Biochemist: The target is cytochrome B561 from Pseudomonadota: MLNSTAQIETSNPSRLIRRLCKHWSHKFEVSFDDQQGRIAFGEAQCLLTAGTGSLTAQVQTEDEAQLTRMETVVADHLQRMSADETFNFVWQR

The starting binder is this nanobody: QVQLVESGGGLVQPGGSLRLSCAASGRGFSKLMINWVRQPPGKGLEWVSGITAKGSKKTYADSVEGRFTIIRDNDKKMVYLQMTSLKTEDTAVYYCAKGFYDGDDQLLTYEGQGTQVTVSS

The two are predicted to dock like this:
Amino acid sequence: MLNSTAQIETSNPSRLIRRLCKHWSHKFEVSFDDQQGRIAFGEAQCLLTAGTGSLTAQVQTEDEAQLTRMETVVADHLQRMSADETFNFVWQR
Amino acid sequence: QVQLVESGGGLVQPGGSLRLSCAASGRGFSKLMINWVRQPPGKGLEWVSGITAKGSKKTYADSVEGRFTIIRDNDKKMVYLQMTSLKTEDTAVYYCAKGFYDGDDQLLTYEGQGTQVTVSS
Repeated sequence: MLNSTAQIETSNPSRLIRRLCKHWSHKFEVSFDDQQGRIAFGEAQCLLTAGTGSLTAQVQTEDEAQLTRMETVVADHLQRMSADETFNFVWQR
Repeated sequence: QVQLVESGGGLVQPGGSLRLSCAASGRGFSKLMINWVRQPPGKGLEWVSGITAKGSKKTYADSVEGRFTIIRDNDKKMVYLQMTSLKTEDTAVYYCAKGFYDGDDQLLTYEGQGTQVTVSS
């Protein structure tokens, strides 16, 4: 199991969790509340955790190529879920 | 690791029906999302349908919605594509693939030889 984690600054991490999870709920198995979210992409998954003024995103998969691709997909989608914030993703493996 | 092998293709007339099978071997099938993709003659691959690991969500390309049904049986390690009201434009080699597809982004892995579906008078 490979992992990659990024933390971004945001004024409303719960809203990002809710918007991303609802966006993907028609295609994927998803669970979420105001503090945490999980999206299952088959062998890969994304975990979201709200902090104070922050959101932590973690991607897990068994394949390095999938990990790199999922980092991009998650970052792009989180950026699209924001109304007026620009995020800088630094993924740590 | 899971291997996926397609079967069930053939020659059918327009308006006909056909059921494709995707047989899995190896471990972890019940954790995989499975998709059908197809390659029409002389064209690139296009996504057809997808199903979540538990089968709770099914999605379809607009061109096949209402005519094709994706079905999974995790006990038998099988995914099926039930095709009805077939059209000549459905002629393609069909592959089953594991992985991610959300309409904008994809990460799909295809390992089998595919199964030929030909819709012709």

Which part of the target are we looking at?

Structural biologist: The site combines aromatic and aliphatic target residues, W24, F28, F41, M70 and V73, with polar and charged ones, including K27, E29, E43, R69, D76, H77 and R80. Numbering is sequential along each chain and follows no antibody scheme. All structures and binding effects here are computed, not measured. Each variant builds on the running best, initially the starting nanobody, which has no reliable bound pose.

Biochemist: What happens with M33H in the binder's CDR1 and T52W in CDR2?

Structural biologist: Predicted binding is reduced, so the start remains the running best. Both edits introduce rings, but the nanobody still has no dependable placement, leaving no contacts to explain the result.

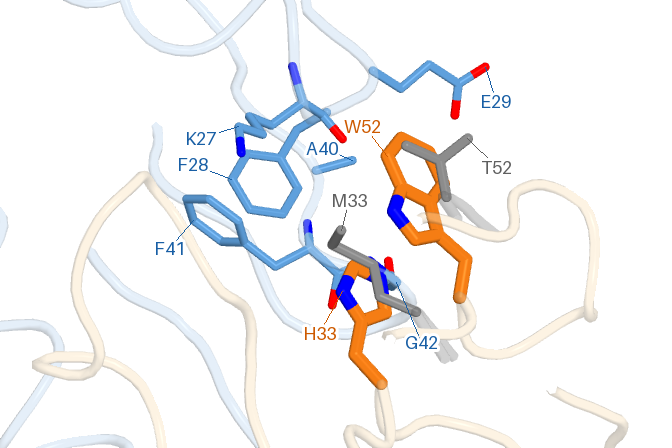
M33H and T52W near target F28, E29 and F41, with old side chains gray, new ones orange and target residues blue. Each close-up shows one of several predicted models, with close polar atoms joined by dashes; the text counts only contacts that most of the models share.

Biochemist: And M33I, with Q106N in CDR3?

Structural biologist: This variant is favored by the calculation and becomes the running best. A defined pose emerges, with binder I33 resting against target F28, F41 and G42, while binder N106 makes no lasting contact. A compact, branched hydrophobe plausibly suits that aromatic patch, although neither edit is tested alone.

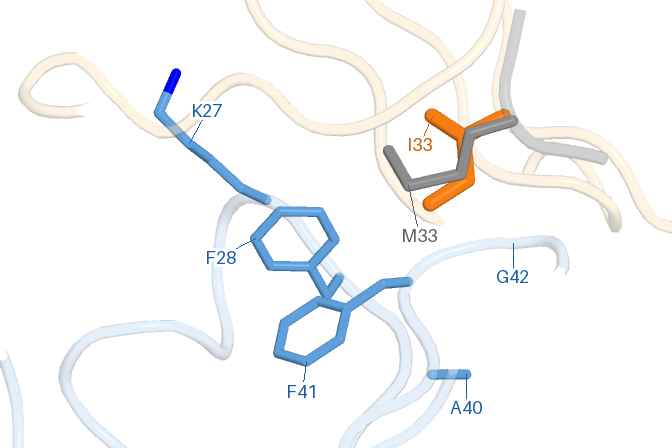
M33I beside target F28, F41 and G42.

Biochemist: What about I33M together with D104G in CDR3?

Structural biologist: The pair is predicted to impair binding and is dropped. It replaces the isoleucine on the aromatic patch and removes binder D104's salt bridge to target R80, and the pose becomes uncertain. Either change could be responsible.

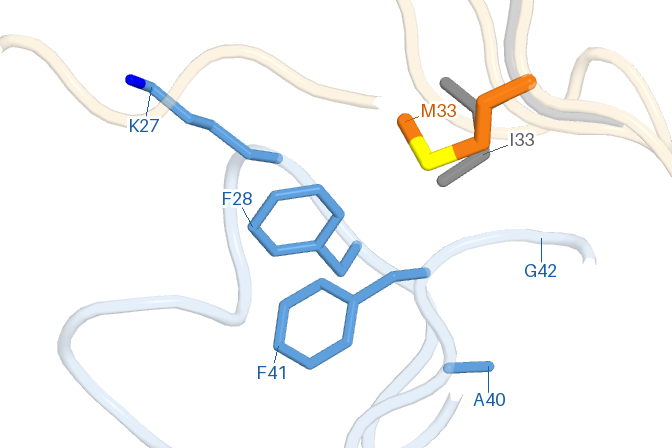
I33M beside target F28, F41 and G42.

Biochemist: How do S56A in CDR2 and D102P in CDR3 fare?

Structural biologist: They are strongly disfavored by the calculation, and no clear pose remains. In the running best, binder S56 hydrogen-bonds to target E29, while binder D102 hydrogen-bonds to target W24 and H77 and lies against F28. Neither new side chain can form such bonds, and proline may also distort the loop.

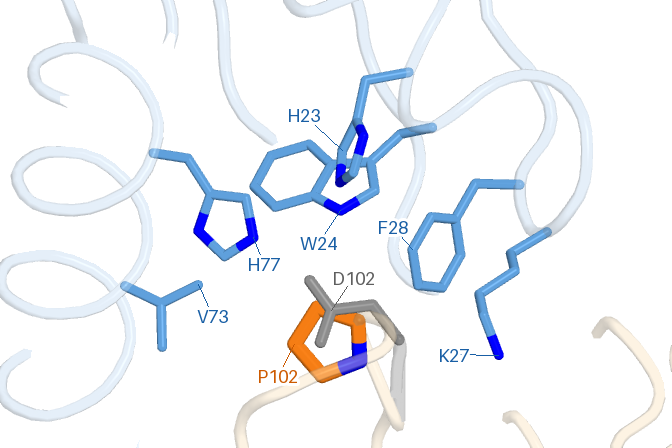
D102P among target W24, F28 and H77.

Biochemist: Suppose we take A53L in CDR2 and D105E in CDR3.

Structural biologist: That variant is expected to be a much weaker binder. Beforehand, binder A53 only grazes target E29, and binder D105 sits against target V73; afterward, the nanobody cannot be placed with confidence. Both side chains grow, so crowding is possible, but the contacts do not establish a cause.

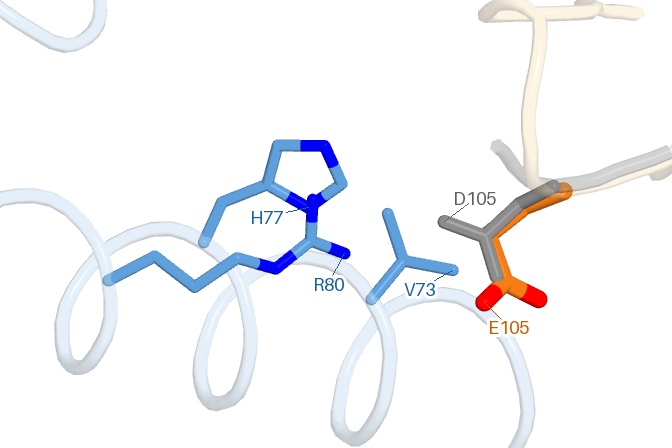
D105E near target V73, H77 and R80.

Biochemist: What does S56G do alongside Y101W in CDR3?

Structural biologist: Predicted binding is greatly reduced, and the pose is unresolved. Glycine lacks the hydroxyl that binder S56 can offer target E29, and it loosens the backbone. Tryptophan enlarges binder Y101, which only brushes target K27 and F28. Neither edit is kept.

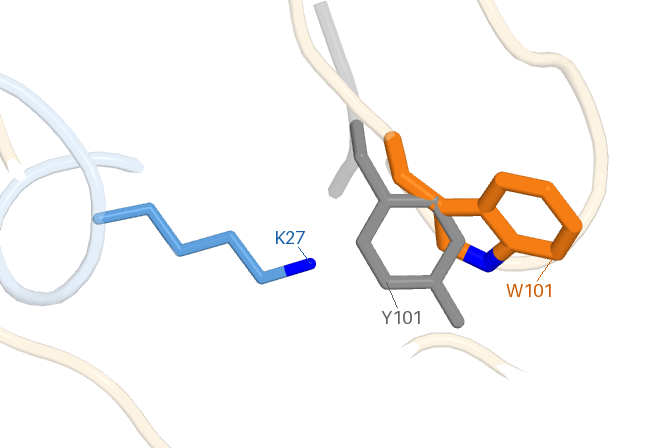
Y101W, from the paired variant, beside target K27.

Biochemist: And the single CDR3 edit F100V?

Structural biologist: It is predicted to be highly deleterious. Binder F100 nestles among target W24, F28, F41, M70 and V73, and with valine there is no convincing pose. I infer that valine is too short to fill this hydrophobic pocket, and it offers no ring to meet the target's aromatics.

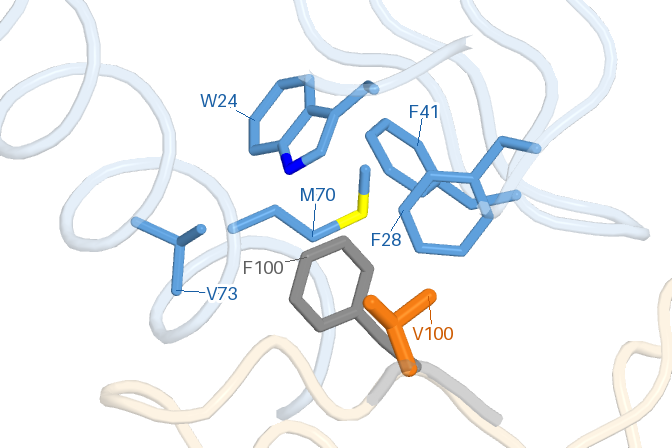
F100V amid target W24, F28, F41, M70 and V73.

Biochemist: What about Y101W by itself?

Structural biologist: It is disfavored by the calculation, though less severely than with S56G, suggesting that the serine edit adds its own cost. The pose again becomes unreliable. The tyrosine's faint contacts with target K27 and F28 hardly explain that; perhaps it helps shape CDR3.

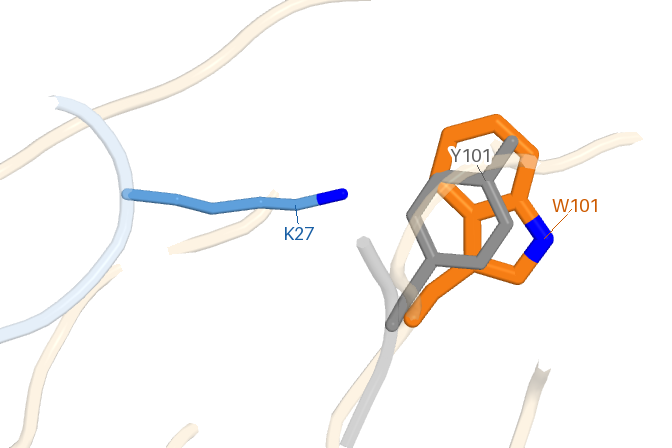
Y101W alone beside target K27.

Biochemist: How does K54S in CDR2 combine with D105Y?

Structural biologist: Predicted binding is improved, and both edits enter the running best. Binder K54 lies against target E29 and makes a backbone hydrogen bond to it; the smaller serine also hydrogen-bonds there. Binder Y105 retains the aspartate's contact with target V73, adds packing against H77 and hydrogen-bonds to D76. Replacing a negative charge near that acid with a hydrogen-bond donor seems sensible, but the credit cannot be divided between the edits.

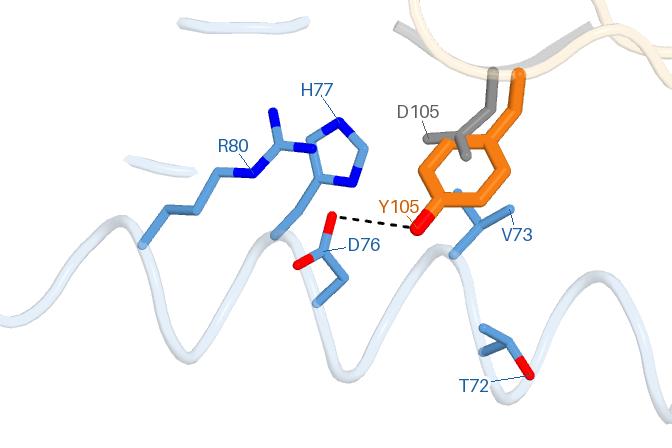
D105Y near target V73, D76 and H77.

Biochemist: What does F100L do?

Structural biologist: It is predicted to impair binding severely, so phenylalanine stays. Leucine still meets target F28, F41 and M70 but no longer reaches W24 or V73, and binder T59 loses its hydrogen bond to target K27. Together with the valine result, this suggests that the pocket needs the ring's size and shape as well as hydrophobicity.

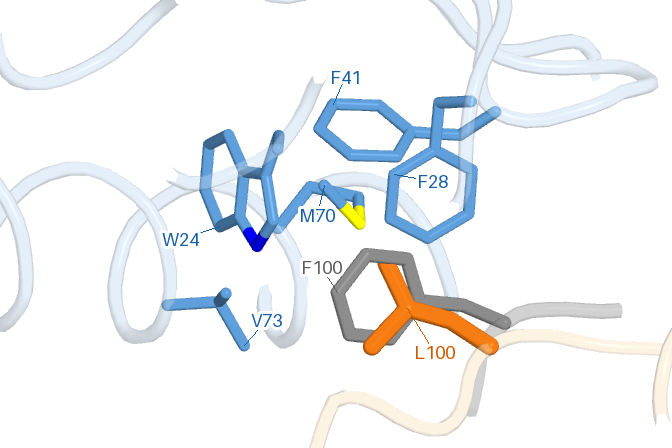
F100L amid target W24, F28, F41, M70 and V73.

Biochemist: And F100L with K98H, at the base of CDR3?

Structural biologist: Again, a much weaker binder is expected. Leucine shows the same incomplete packing, and histidine gives up binder K98's packing and salt bridge with target E43, consistent with a shorter, mostly uncharged side chain. Hydrogen bonds from binder T52 to target E29 and binder T59 to target K27 also disappear. Since F100L is so costly alone, the histidine's share is unclear.

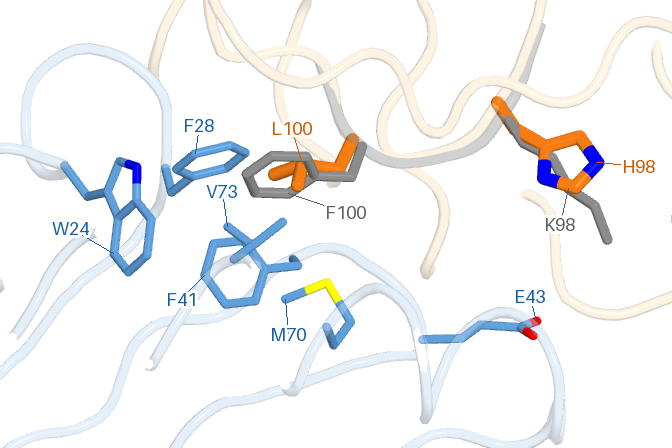
F100L and K98H with target W24, F28, F41 and E43.

Biochemist: What comes of I33S with L107D in CDR3?

Structural biologist: This pair is predicted to be deleterious. Serine loses the isoleucine's contact with target F28 and only skims F41 and G42, while aspartate, like leucine, rests against target R69. Binder T52's hydrogen bond to target E29 and binder K98's salt bridge to target E43 are lost too. Poorer coverage of the aromatic patch is a plausible cause, though it is not isolated.

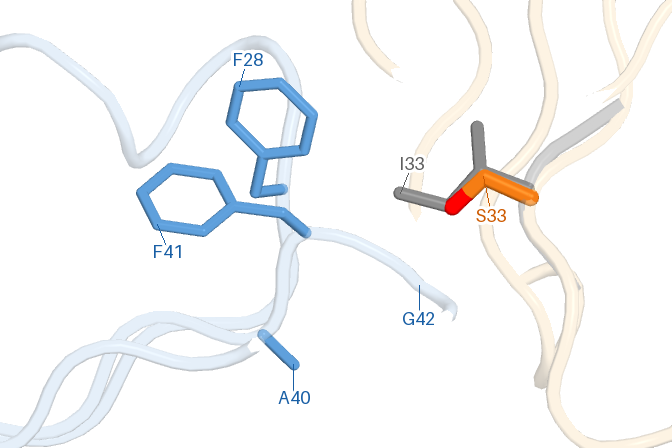
I33S beside target F28, F41 and G42.

Biochemist: How about T52I and K98N?

Structural biologist: Predicted binding is reduced. Isoleucine preserves the threonine's packing against target F28 and E29 but loses its hydrogen bond to E29, and asparagine gives up the lysine's hold on target E43. Binder S56 and T59 also lose their hydrogen bonds. A new contact between binder L107 and target M70 apparently cannot offset these polar losses.

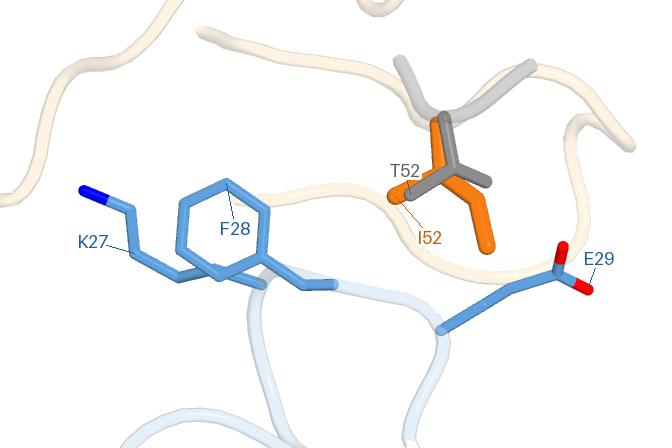
T52I near target K27, F28 and E29.

Biochemist: What is the effect of S54N?

Structural biologist: Predicted binding is essentially unchanged, and serine stays. Asparagine also hydrogen-bonds to target E29, adding a backbone hydrogen bond and packing there, while binder K57 gains contact with target K27. However, binder T52 and S56 lose their bonds to that glutamate, so the gains and losses may cancel.

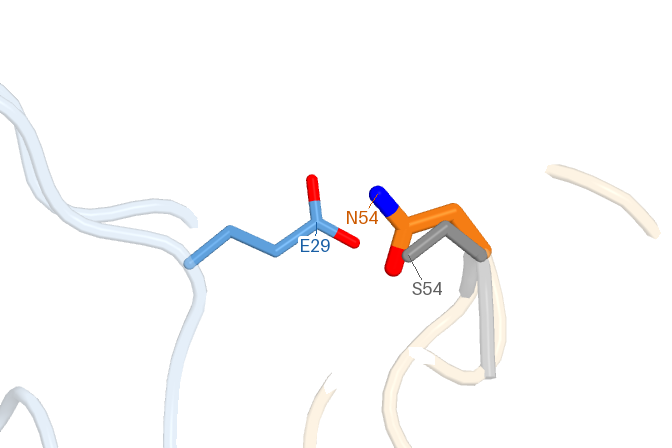
S54N beside target E29.

Biochemist: And L32V in CDR1?

Structural biologist: That edit is predicted to be about neutral and is not carried forward. Both side chains lie against target E43. Binder T59's hydrogen bond to target K27 disappears, which suggests that this bond is dispensable.

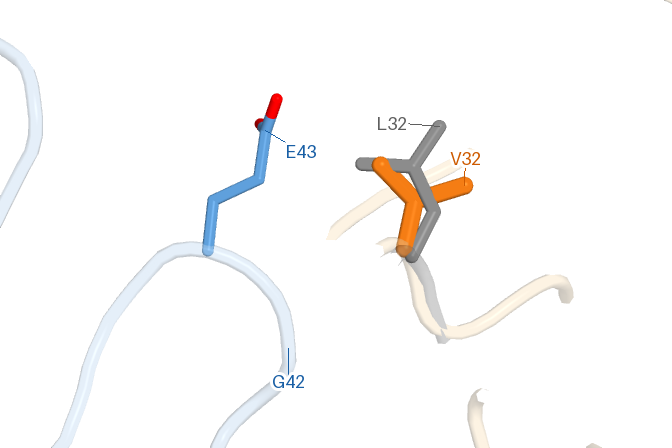
L32V near target G42 and E43.

Biochemist: What happens with D104E and Y105N?

Structural biologist: The calculation shows no real preference, so the running best stands. Glutamate preserves the salt bridge to target R80. Asparagine keeps contact with target V73 but loses the tyrosine's contacts with D76 and H77, and binder D102 loses its bond to target H77. Those interactions may matter less than they appear to, unless the glutamate compensates.

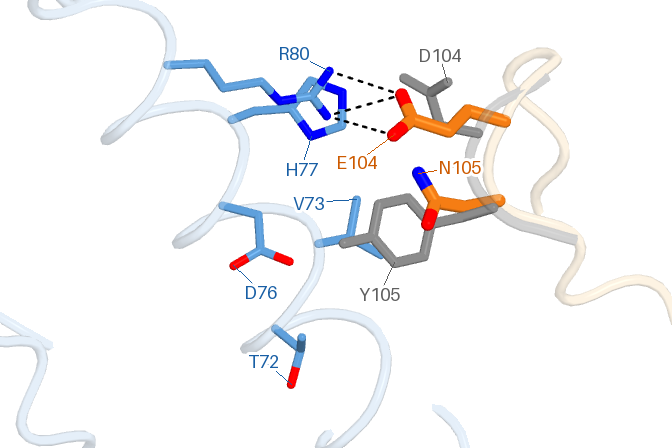
Y105N and D104E with target V73, D76, H77 and R80.

Biochemist: How do K31R in CDR1 and Y101G fare?

Structural biologist: They are predicted to be strongly deleterious, with no trustworthy pose. Binder K31 has only glancing contact with target G42 and E43, as binder Y101 does with target K27 and F28, so contacts explain little. Arginine conserves the charge, whereas glycine might let CDR3 lose its shape, but that is an inference from paired edits.

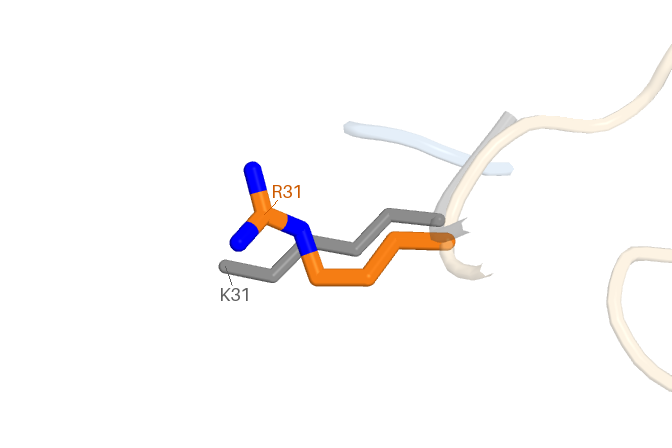
K31R, with no target residue close enough to be drawn.

Biochemist: What about Y101K with D102K?

Structural biologist: Predicted binding is sharply reduced, and the placement becomes uncertain. The edits remove the tyrosine ring and the aspartate that hydrogen-bonds to target W24 and H77. Lysine's charged side chain cannot accept hydrogen bonds, and the added positive charge may be unwelcome near target K27.

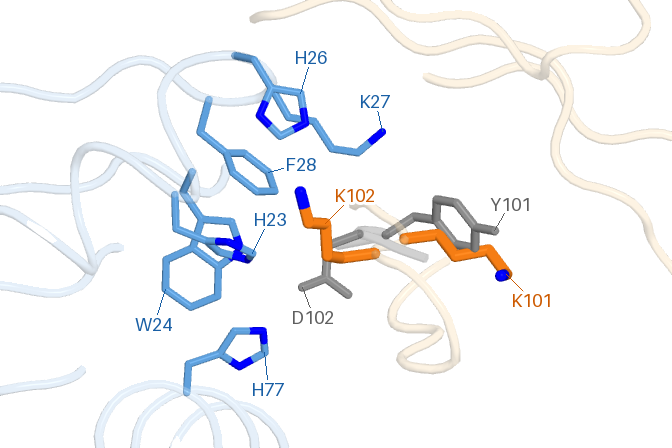
D102K and Y101K laid onto the earlier design's pose, near target W24, K27 and H77.

Biochemist: And L107F?

Structural biologist: It is predicted to improve binding and joins the running best. Both leucine and phenylalanine lie against target R69, so no new partner explains the gain. The flat ring may offer the arginine a broader surface or a cation–π interaction.

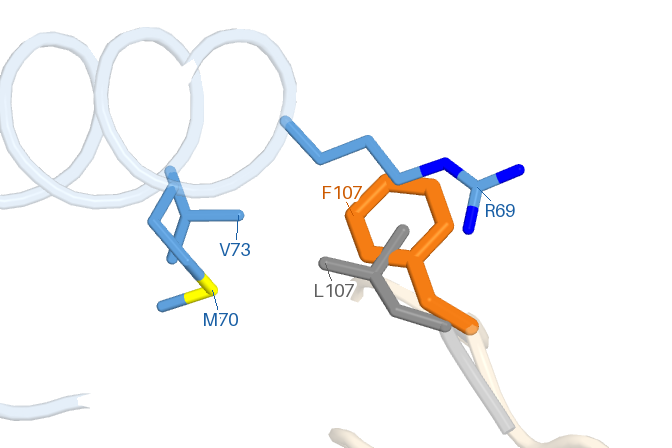
L107F near target R69, M70 and V73.

Biochemist: Which design is best overall?

Structural biologist: The one carrying M33I, K54S, D105Y, Q106N and L107F: QVQLVESGGGLVQPGGSLRLSCAASGRGFSKLIINWVRQPPGKGLEWVSGITASGSKKTYADSVEGRFTIIRDNDKKMVYLQMTSLKTEDTAVYYCAKGFYDGDYNFLTYEGQGTQVTVSS

It is expected to be a much stronger binder than the start, although confidence in its modelled interface is only moderate.

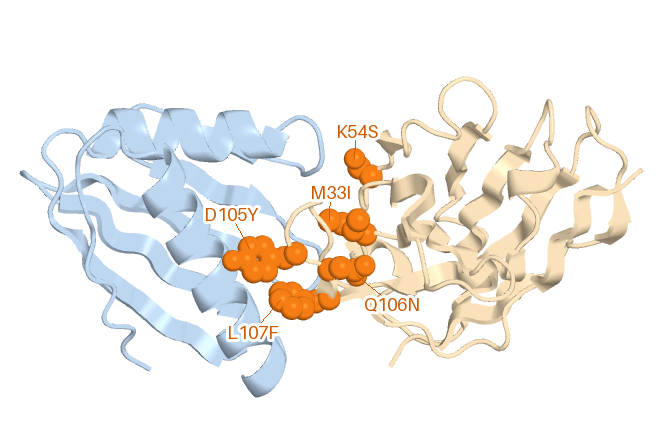
The whole final complex, with the target pale blue, the binder pale orange and side chains that differ from the start as orange spheres.

Biochemist: So what does this target want from a binder?

Structural biologist: The predictions favor a hydrophobic center with polar partners around it. Single edits give the clearest support to binder F100, in the pocket of target W24, F28, F41, M70 and V73, and to binder F107 against target R69. Paired edits point to isoleucine at binder position 33, covering target F28, F41 and G42.

Around that center, on less direct evidence, they favor small hydrogen-bonding side chains at binder positions 52, 54 and 56 for target E29. They also favor lysine at binder 98 for target E43, aspartate at binder 102 for target W24 and H77, and an acid at binder 104 for target R80. Binder positions 32, 54 and 105 appear to allow some variation.

The predictions argue against smaller aliphatic residues at binder 100, against stripping away those polar partners, and against replacing binder Y101, which seems to matter more than its modest contact with target K27 suggests.